Scientist: The target is the gene transfer agent protein from Thalassobacter: MSYGLSAALQTALFAALEADAELTSMVGTAVFDTMPTGTTPDIFVALGPEDVVEQADGTSPGANHDLQVTVVTTGTGFLGAKQVAGRVSDILTNENLSLSRGNLVQLRFRKAKARRDTTDGSRRIDMWFRARVTDDI

The starting nanobody, numbered sequentially along its chain, is: QVQLVESGGGLVQAGGSLRLSCAASGSISIMYAFGWYRQAPGKQRDFLAVIRLDGKTVYADSVKGRFTISRDNAKNTAYLQMNSLKVEDTAVYYCAANRRPNSTFAYWGQGTQVTVSS

Folding the sequences together gives this model.
Amino acid sequence: MSYGLSAALQTALFAALEADAELTSMVGTAVFDTMPTGTTPDIFVALGPEDVVEQADGTSPGANHDLQVTVVTTGTGFLGAKQVAGRVSDILTNENLSLSRGNLVQLRFRKAKARRDTTDGSRRIDMWFRARVTDDI
Amino acid sequence: QVQLVESGGGLVQAGGSLRLSCAASGSISIMYAFGWYRQAPGKQRDFLAVIRLDGKTVYADSVKGRFTISRDNAKNTAYLQMNSLKVEDTAVYYCAANRRPNSTFAYWGQGTQVTVSS
């Protein structure tokens, strides 16, 4: 299993989010490839941590990639954040993403958790996805 | 202080063309992204197109192939070329912009009316 598939997957996810007209309508260009520090927009989408675990099966190289995408808002209630999160989920689960390396076999939604961040009072929706990725052999 | 001023709106027959302009004025700064939106009476504001500083564009499906967004960085100005106009394109057209990547649109123009007659 090569960790190089993680970069190809993150690049494809970020590009898919940037290219979506409906998401752009809601957040402008406020999509981050990692959780930002310092001053942030009133609403944004950030790619979060990724875990690469377990072989997918013994007959082909591959792994499951568990990845987080977070929607953060300080300027709206949870309804606005939920609308953005819903579009993110639709983009990631309904598009055929092309990887620069490897093949995305499946990307599915796992769970979401709405929470308030006690340090800055922001409203957050953490979403978790699982991607099955195989290497090019 | 950045101000966005739209121009080029007006009355046009269906099938015709218009070119909208959005000039960013104030302290001289190149905008990172320009976007175009429209709003018909009683309806929500619709996204049309965005252009980033590097030239990447995104279009709403409803206008793809008919509308073209462009920019002139020397003039800090964006354009929306609208072809094959339909009565359904009648709306107030708004320009939006930001100064930095990874940001929502912080600046909005006052809007320019486009009316498409049959």

Colleague: All structures and outcomes here are computed rather than measured, and each verdict on binding rests on a prediction of the interface.

Scientist: In the binder's CDR3, S103 hydrogen-bonds through its backbone to the target's T29 and A30. What does S103->L do?

Colleague: The modelled interface deteriorates sharply from the starting design, which remains our reference. The variant has no reliable placement on the target. Leucine may be too bulky where the two backbones come so close.

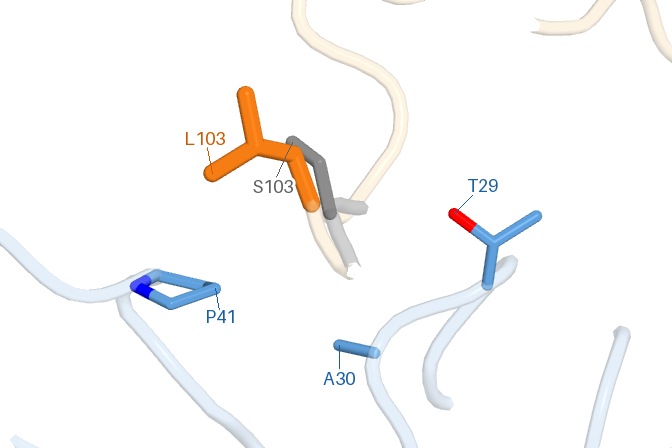
S103->L beside target T29, A30 and P41, with the old side chain gray, the new one orange and target residues blue. Each close-up shows one of several predicted models, with close polar atoms joined by dashes; the discussion ignores those that don't recur across predictions.

Scientist: Further along CDR3, F105 rests against the target's G28. How does F105->Q fare?

Colleague: Far worse than the reference, with no dependable pose. Glycine leaves its backbone exposed, and a flat ring probably covers that surface better than a flexible, polar glutamine.

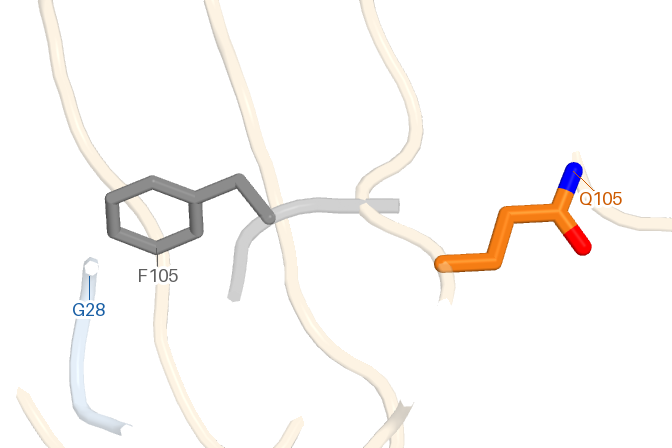
F105->Q near target G28, with the variant laid onto the earlier pose.

Scientist: And F105->Y, which offers target G28 a different ring?

Colleague: Again the interface deteriorates badly, and the pose becomes uncertain. Aromatic character alone is not enough. Both replacements add a polar group, which this spot may not accommodate, so F105 stays.

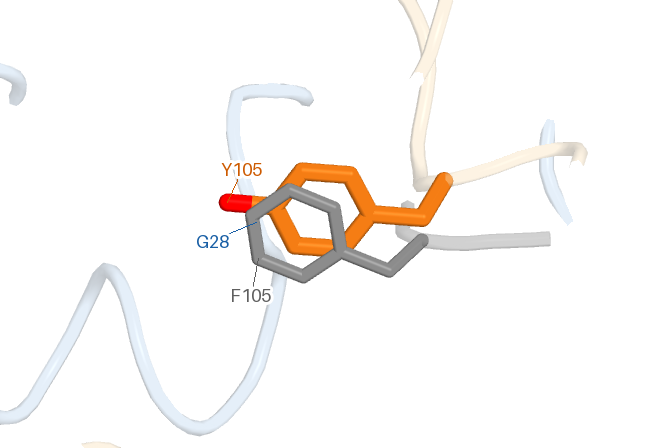
F105->Y beside target G28.

Scientist: N98, also in CDR3, makes a hydrogen bond to target T29. What happens with N98->G?

Colleague: The modelled interface holds about level, and the reference keeps N98. Glycine makes no consistent contact with the target, which suggests that the hydrogen bond contributes little overall.

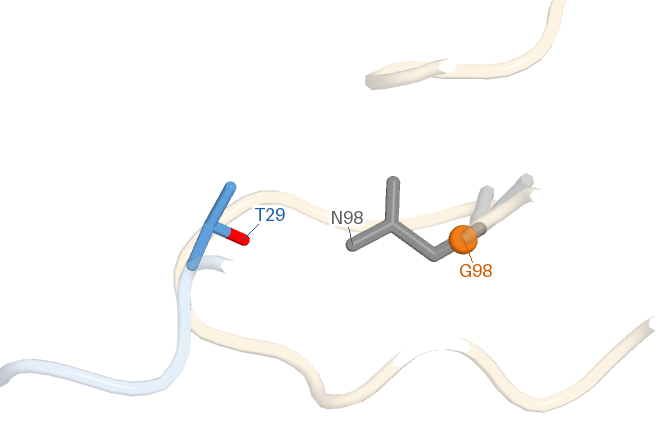
N98->G beside target T29.

Scientist: In CDR1, A33 only grazes target T29. What about A33->S?

Colleague: A large deterioration follows, leaving no trustworthy pose. So faint a contact doesn't explain it. Perhaps the added hydroxyl disturbs the binder's own packing around its loops.

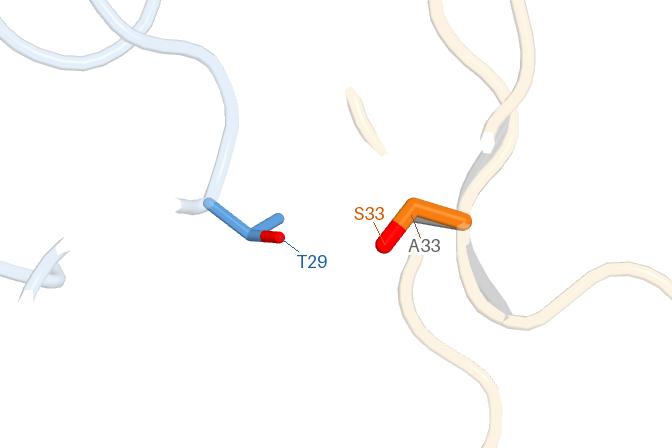
A33->S near target T29, with the variant laid onto the earlier pose.

Scientist: Over in CDR2, V58 nestles against the target's A19 and A21. How does V58->P compare?

Colleague: It falls far below the reference, and the binder cannot be placed with confidence. Valine may fit those small alanines closely, whereas proline changes the shape and also removes a backbone NH.

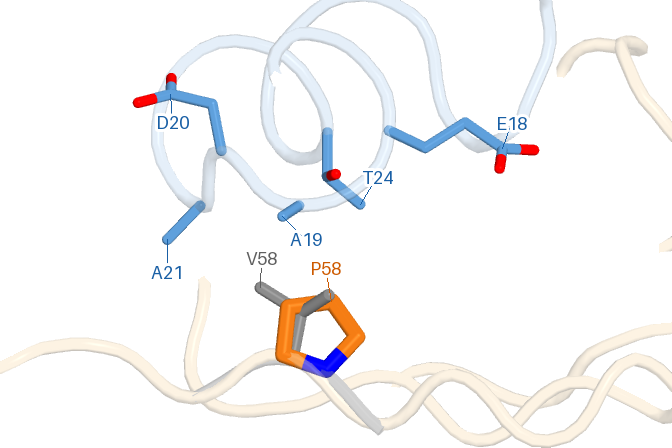
V58->P near target A19, A21 and T24, with the variant laid onto the earlier pose.

Scientist: N102 in CDR3 hydrogen-bonds to target T29 and to the backbone of V31, and it leans on F32. What comes of N102->M?

Colleague: The interface deteriorates severely, with no convincing pose. Methionine is greasy enough to pair with a phenylalanine, but a compact, polar side chain probably suits this stretch of exposed backbone better.

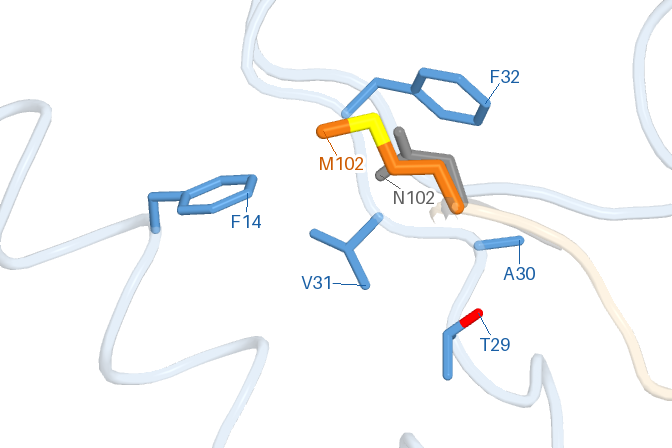
N102->M beside target T29, V31 and F32.

Scientist: R100 in CDR3 just brushes target T29. What does reversing its charge with R100->E do?

Colleague: The modelled interface improves, and this variant becomes the reference. Glutamate also just brushes T29, so the contacts don't account for the gain. Less positive charge might suit this acidic target, or settle the loop beside the binder's R99, but both are guesses.

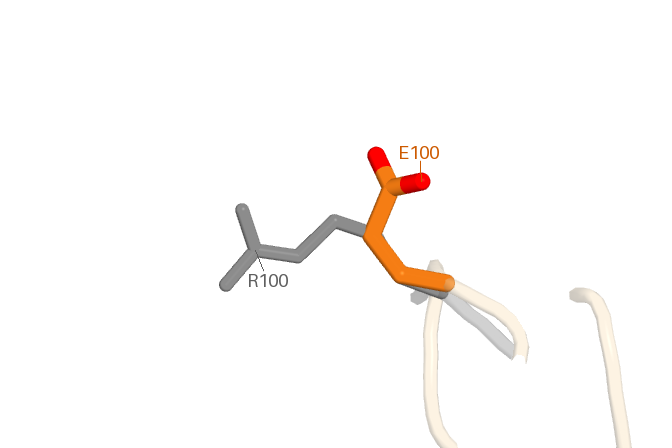
R100->E, with no target residue close enough to be drawn.

Scientist: With E100 in place, how about V58->I, at the contact with target A19 and A21?

Colleague: That brings a steep deterioration and no reliable pose. Isoleucine is only one carbon larger. Taken with proline, it suggests that this site needs valine's particular size and shape.

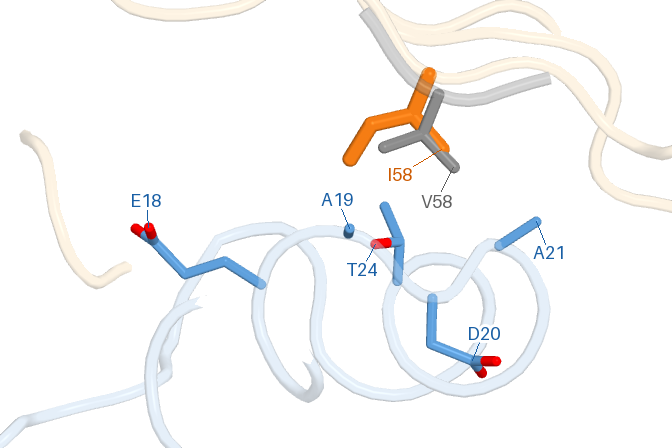
V58->I beside target A19, A21 and T24.

Scientist: P101 in CDR3 has only a glancing contact with target T29. And P101->L?

Colleague: The variant does far worse than the reference, and its placement is uncertain. Proline restricts the backbone, so it may matter mainly by holding the binder's N102 and S103 in position.

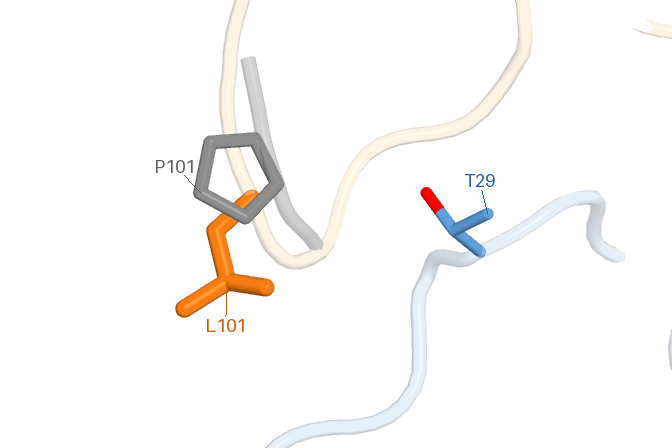
P101->L beside target T29.

Scientist: T104, in the same loop, sits against target V27. What is predicted for T104->I?

Colleague: The interface deteriorates, so threonine stays. Isoleucine still lies against V27, so a more hydrophobic partner brings no benefit here. Its extra bulk or the missing hydroxyl could be the cost.

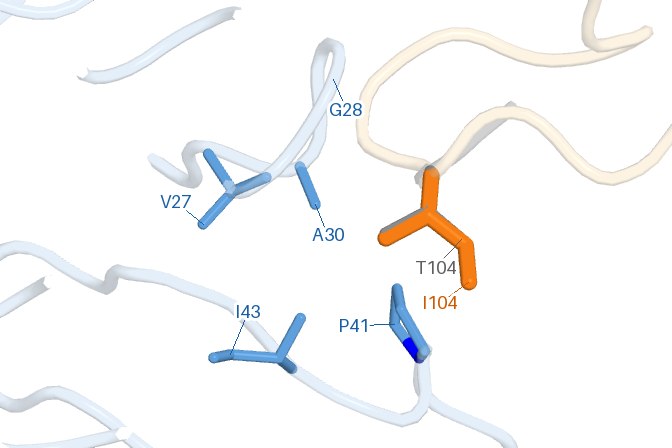
T104->I among target V27, G28, A30, P41 and I43.

Scientist: K56 in CDR2 scarcely reaches the target's E18. How does K56->R turn out?

Colleague: It improves the modelled interface, and the reference now carries both E100 and R56. Arginine forms a salt bridge with E18. Its slightly longer reach and broad guanidinium group probably engage the carboxylate more readily than lysine's single amine.

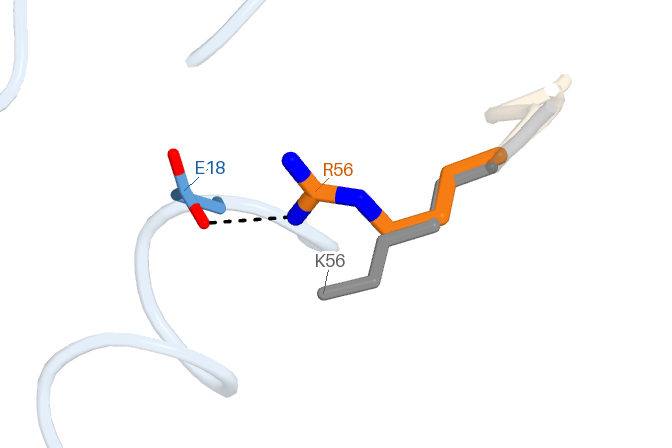
K56->R beside target E18.

Scientist: Back at T104 and its contact with target V27, what does T104->H give?

Colleague: A large deterioration. Histidine lies against target P41 instead. Elsewhere, the binder's Y37 loses its hydrogen bond to the backbone of target S25, and the binder's R52 loses a salt bridge it makes with E18 in the reference. The ring seems to fit poorly enough to shift the whole binder.

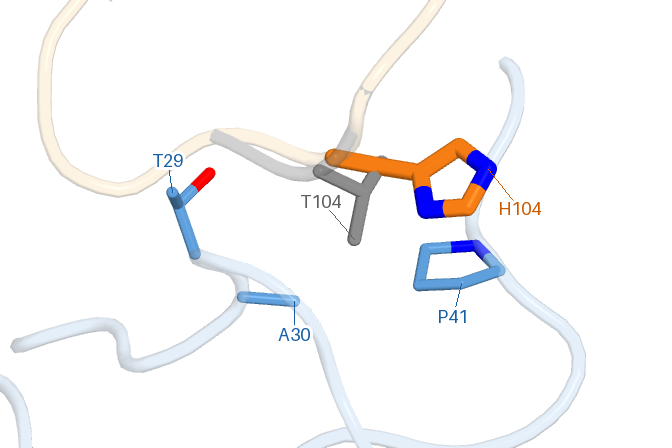
T104->H near target T29, A30 and P41, with the old binder laid onto the new pose.

Scientist: In the current reference, N102 bonds to the backbones of target T29 and V31 and touches F32. What about N102->H?

Colleague: The modelled interface deteriorates, and N102 is retained. Histidine keeps all those contacts, so they don't explain the drop. Its polar ring may imitate asparagine better than methionine does, while still fitting less neatly.

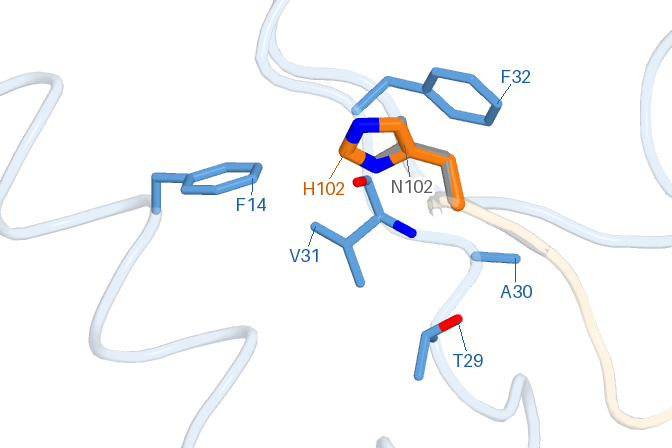
N102->H beside target T29, V31 and F32.

Scientist: How does S103->I affect the position that pairs with the backbone of target T29 and A30?

Colleague: The variant is far poorer than the reference. Those hydrogen bonds disappear, isoleucine merely skims target T29 and P41, and the binder's Y37 loses its bond to target S25. As with leucine, a large hydrophobic side chain seems to keep the backbones apart.

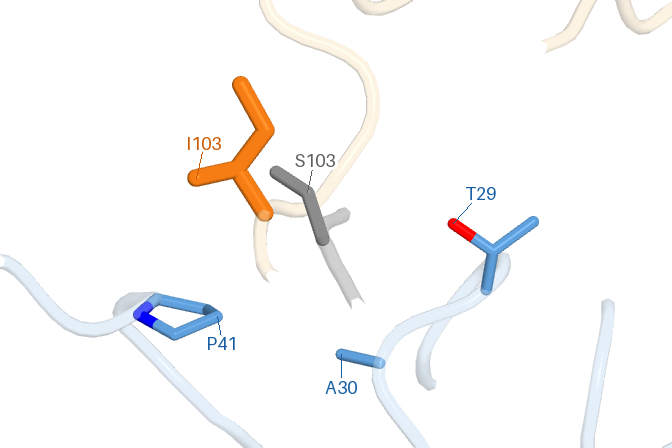
S103->I beside target T29, A30 and P41.

Scientist: T104->S takes a methyl group off the residue that meets target V27. What follows?

Colleague: The interface deteriorates greatly. Serine contacts target P41 instead, and the bond from binder Y37 to target S25 is lost. Of the residues seen here, only threonine and isoleucine stay on V27, and both branch at the beta carbon. That branch probably seats the loop, with threonine the better fit.

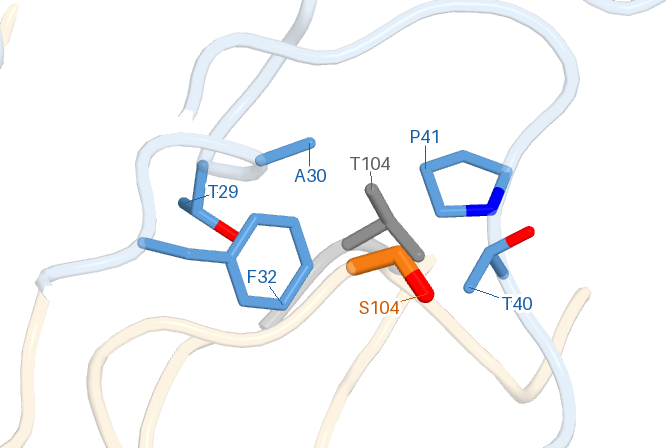
T104->S near target T29, A30 and P41, with the old binder laid onto the new pose.

Scientist: R52 in CDR2 forms a salt bridge with target E18 and lies against T29. What does R52->L do?

Colleague: It causes a major deterioration, and no dependable pose remains. Leucine is shorter and uncharged, so it cannot pair with E18. Arginine probably matters because it links that residue and the T29 loop.

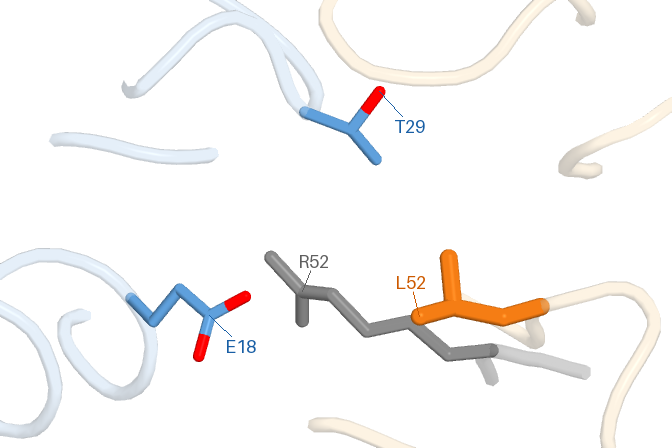
R52->L beside target E18 and T29.

Scientist: Which design comes out best overall?

Colleague: The one carrying R100->E + K56->R. Its modelled interface is far better than the starting design's, and it is predicted with confidence. Its sequence is: QVQLVESGGGLVQAGGSLRLSCAASGSISIMYAFGWYRQAPGKQRDFLAVIRLDGRTVYADSVKGRFTISRDNAKNTAYLQMNSLKVEDTAVYYCAANREPNSTFAYWGQGTQVTVSS

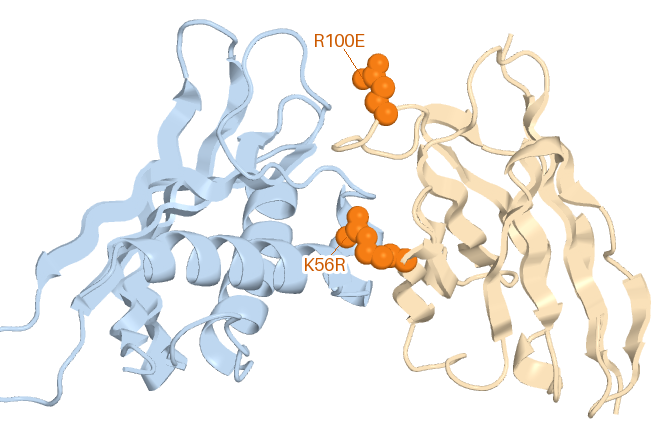
The whole final complex, with the target pale blue, the binder pale orange and the side chains of R100->E + K56->R as orange spheres.

Scientist: So what does this target want from a binder?

Colleague: The predictions favor a CDR3 that closely follows the target from V27 to F32. That means a compact, polar N102 and a small S103 for backbone pairing, a branched T104 against V27, and the nonpolar ring of F105 over G28. P101 probably holds the loop's shape. Glutamate is preferred to arginine at binder position 100, while the side chain of N98 appears dispensable.

In CDR2, they favor arginines at both 52 and 56 to meet target E18, and valine at 58 against target A19 and A21. The binder's Y32 contacts target T29, while its Y37, F47 and V50 cover the helical patch around T24 and S25, though no variant tests those positions.

The changes to avoid are extra bulk at binder positions 58 and 102 to 104, proline at 58, and loss of the branch at 104, the proline at 101 or the charge at 52. Even one added hydroxyl at 33 or 105 is predicted to be very costly.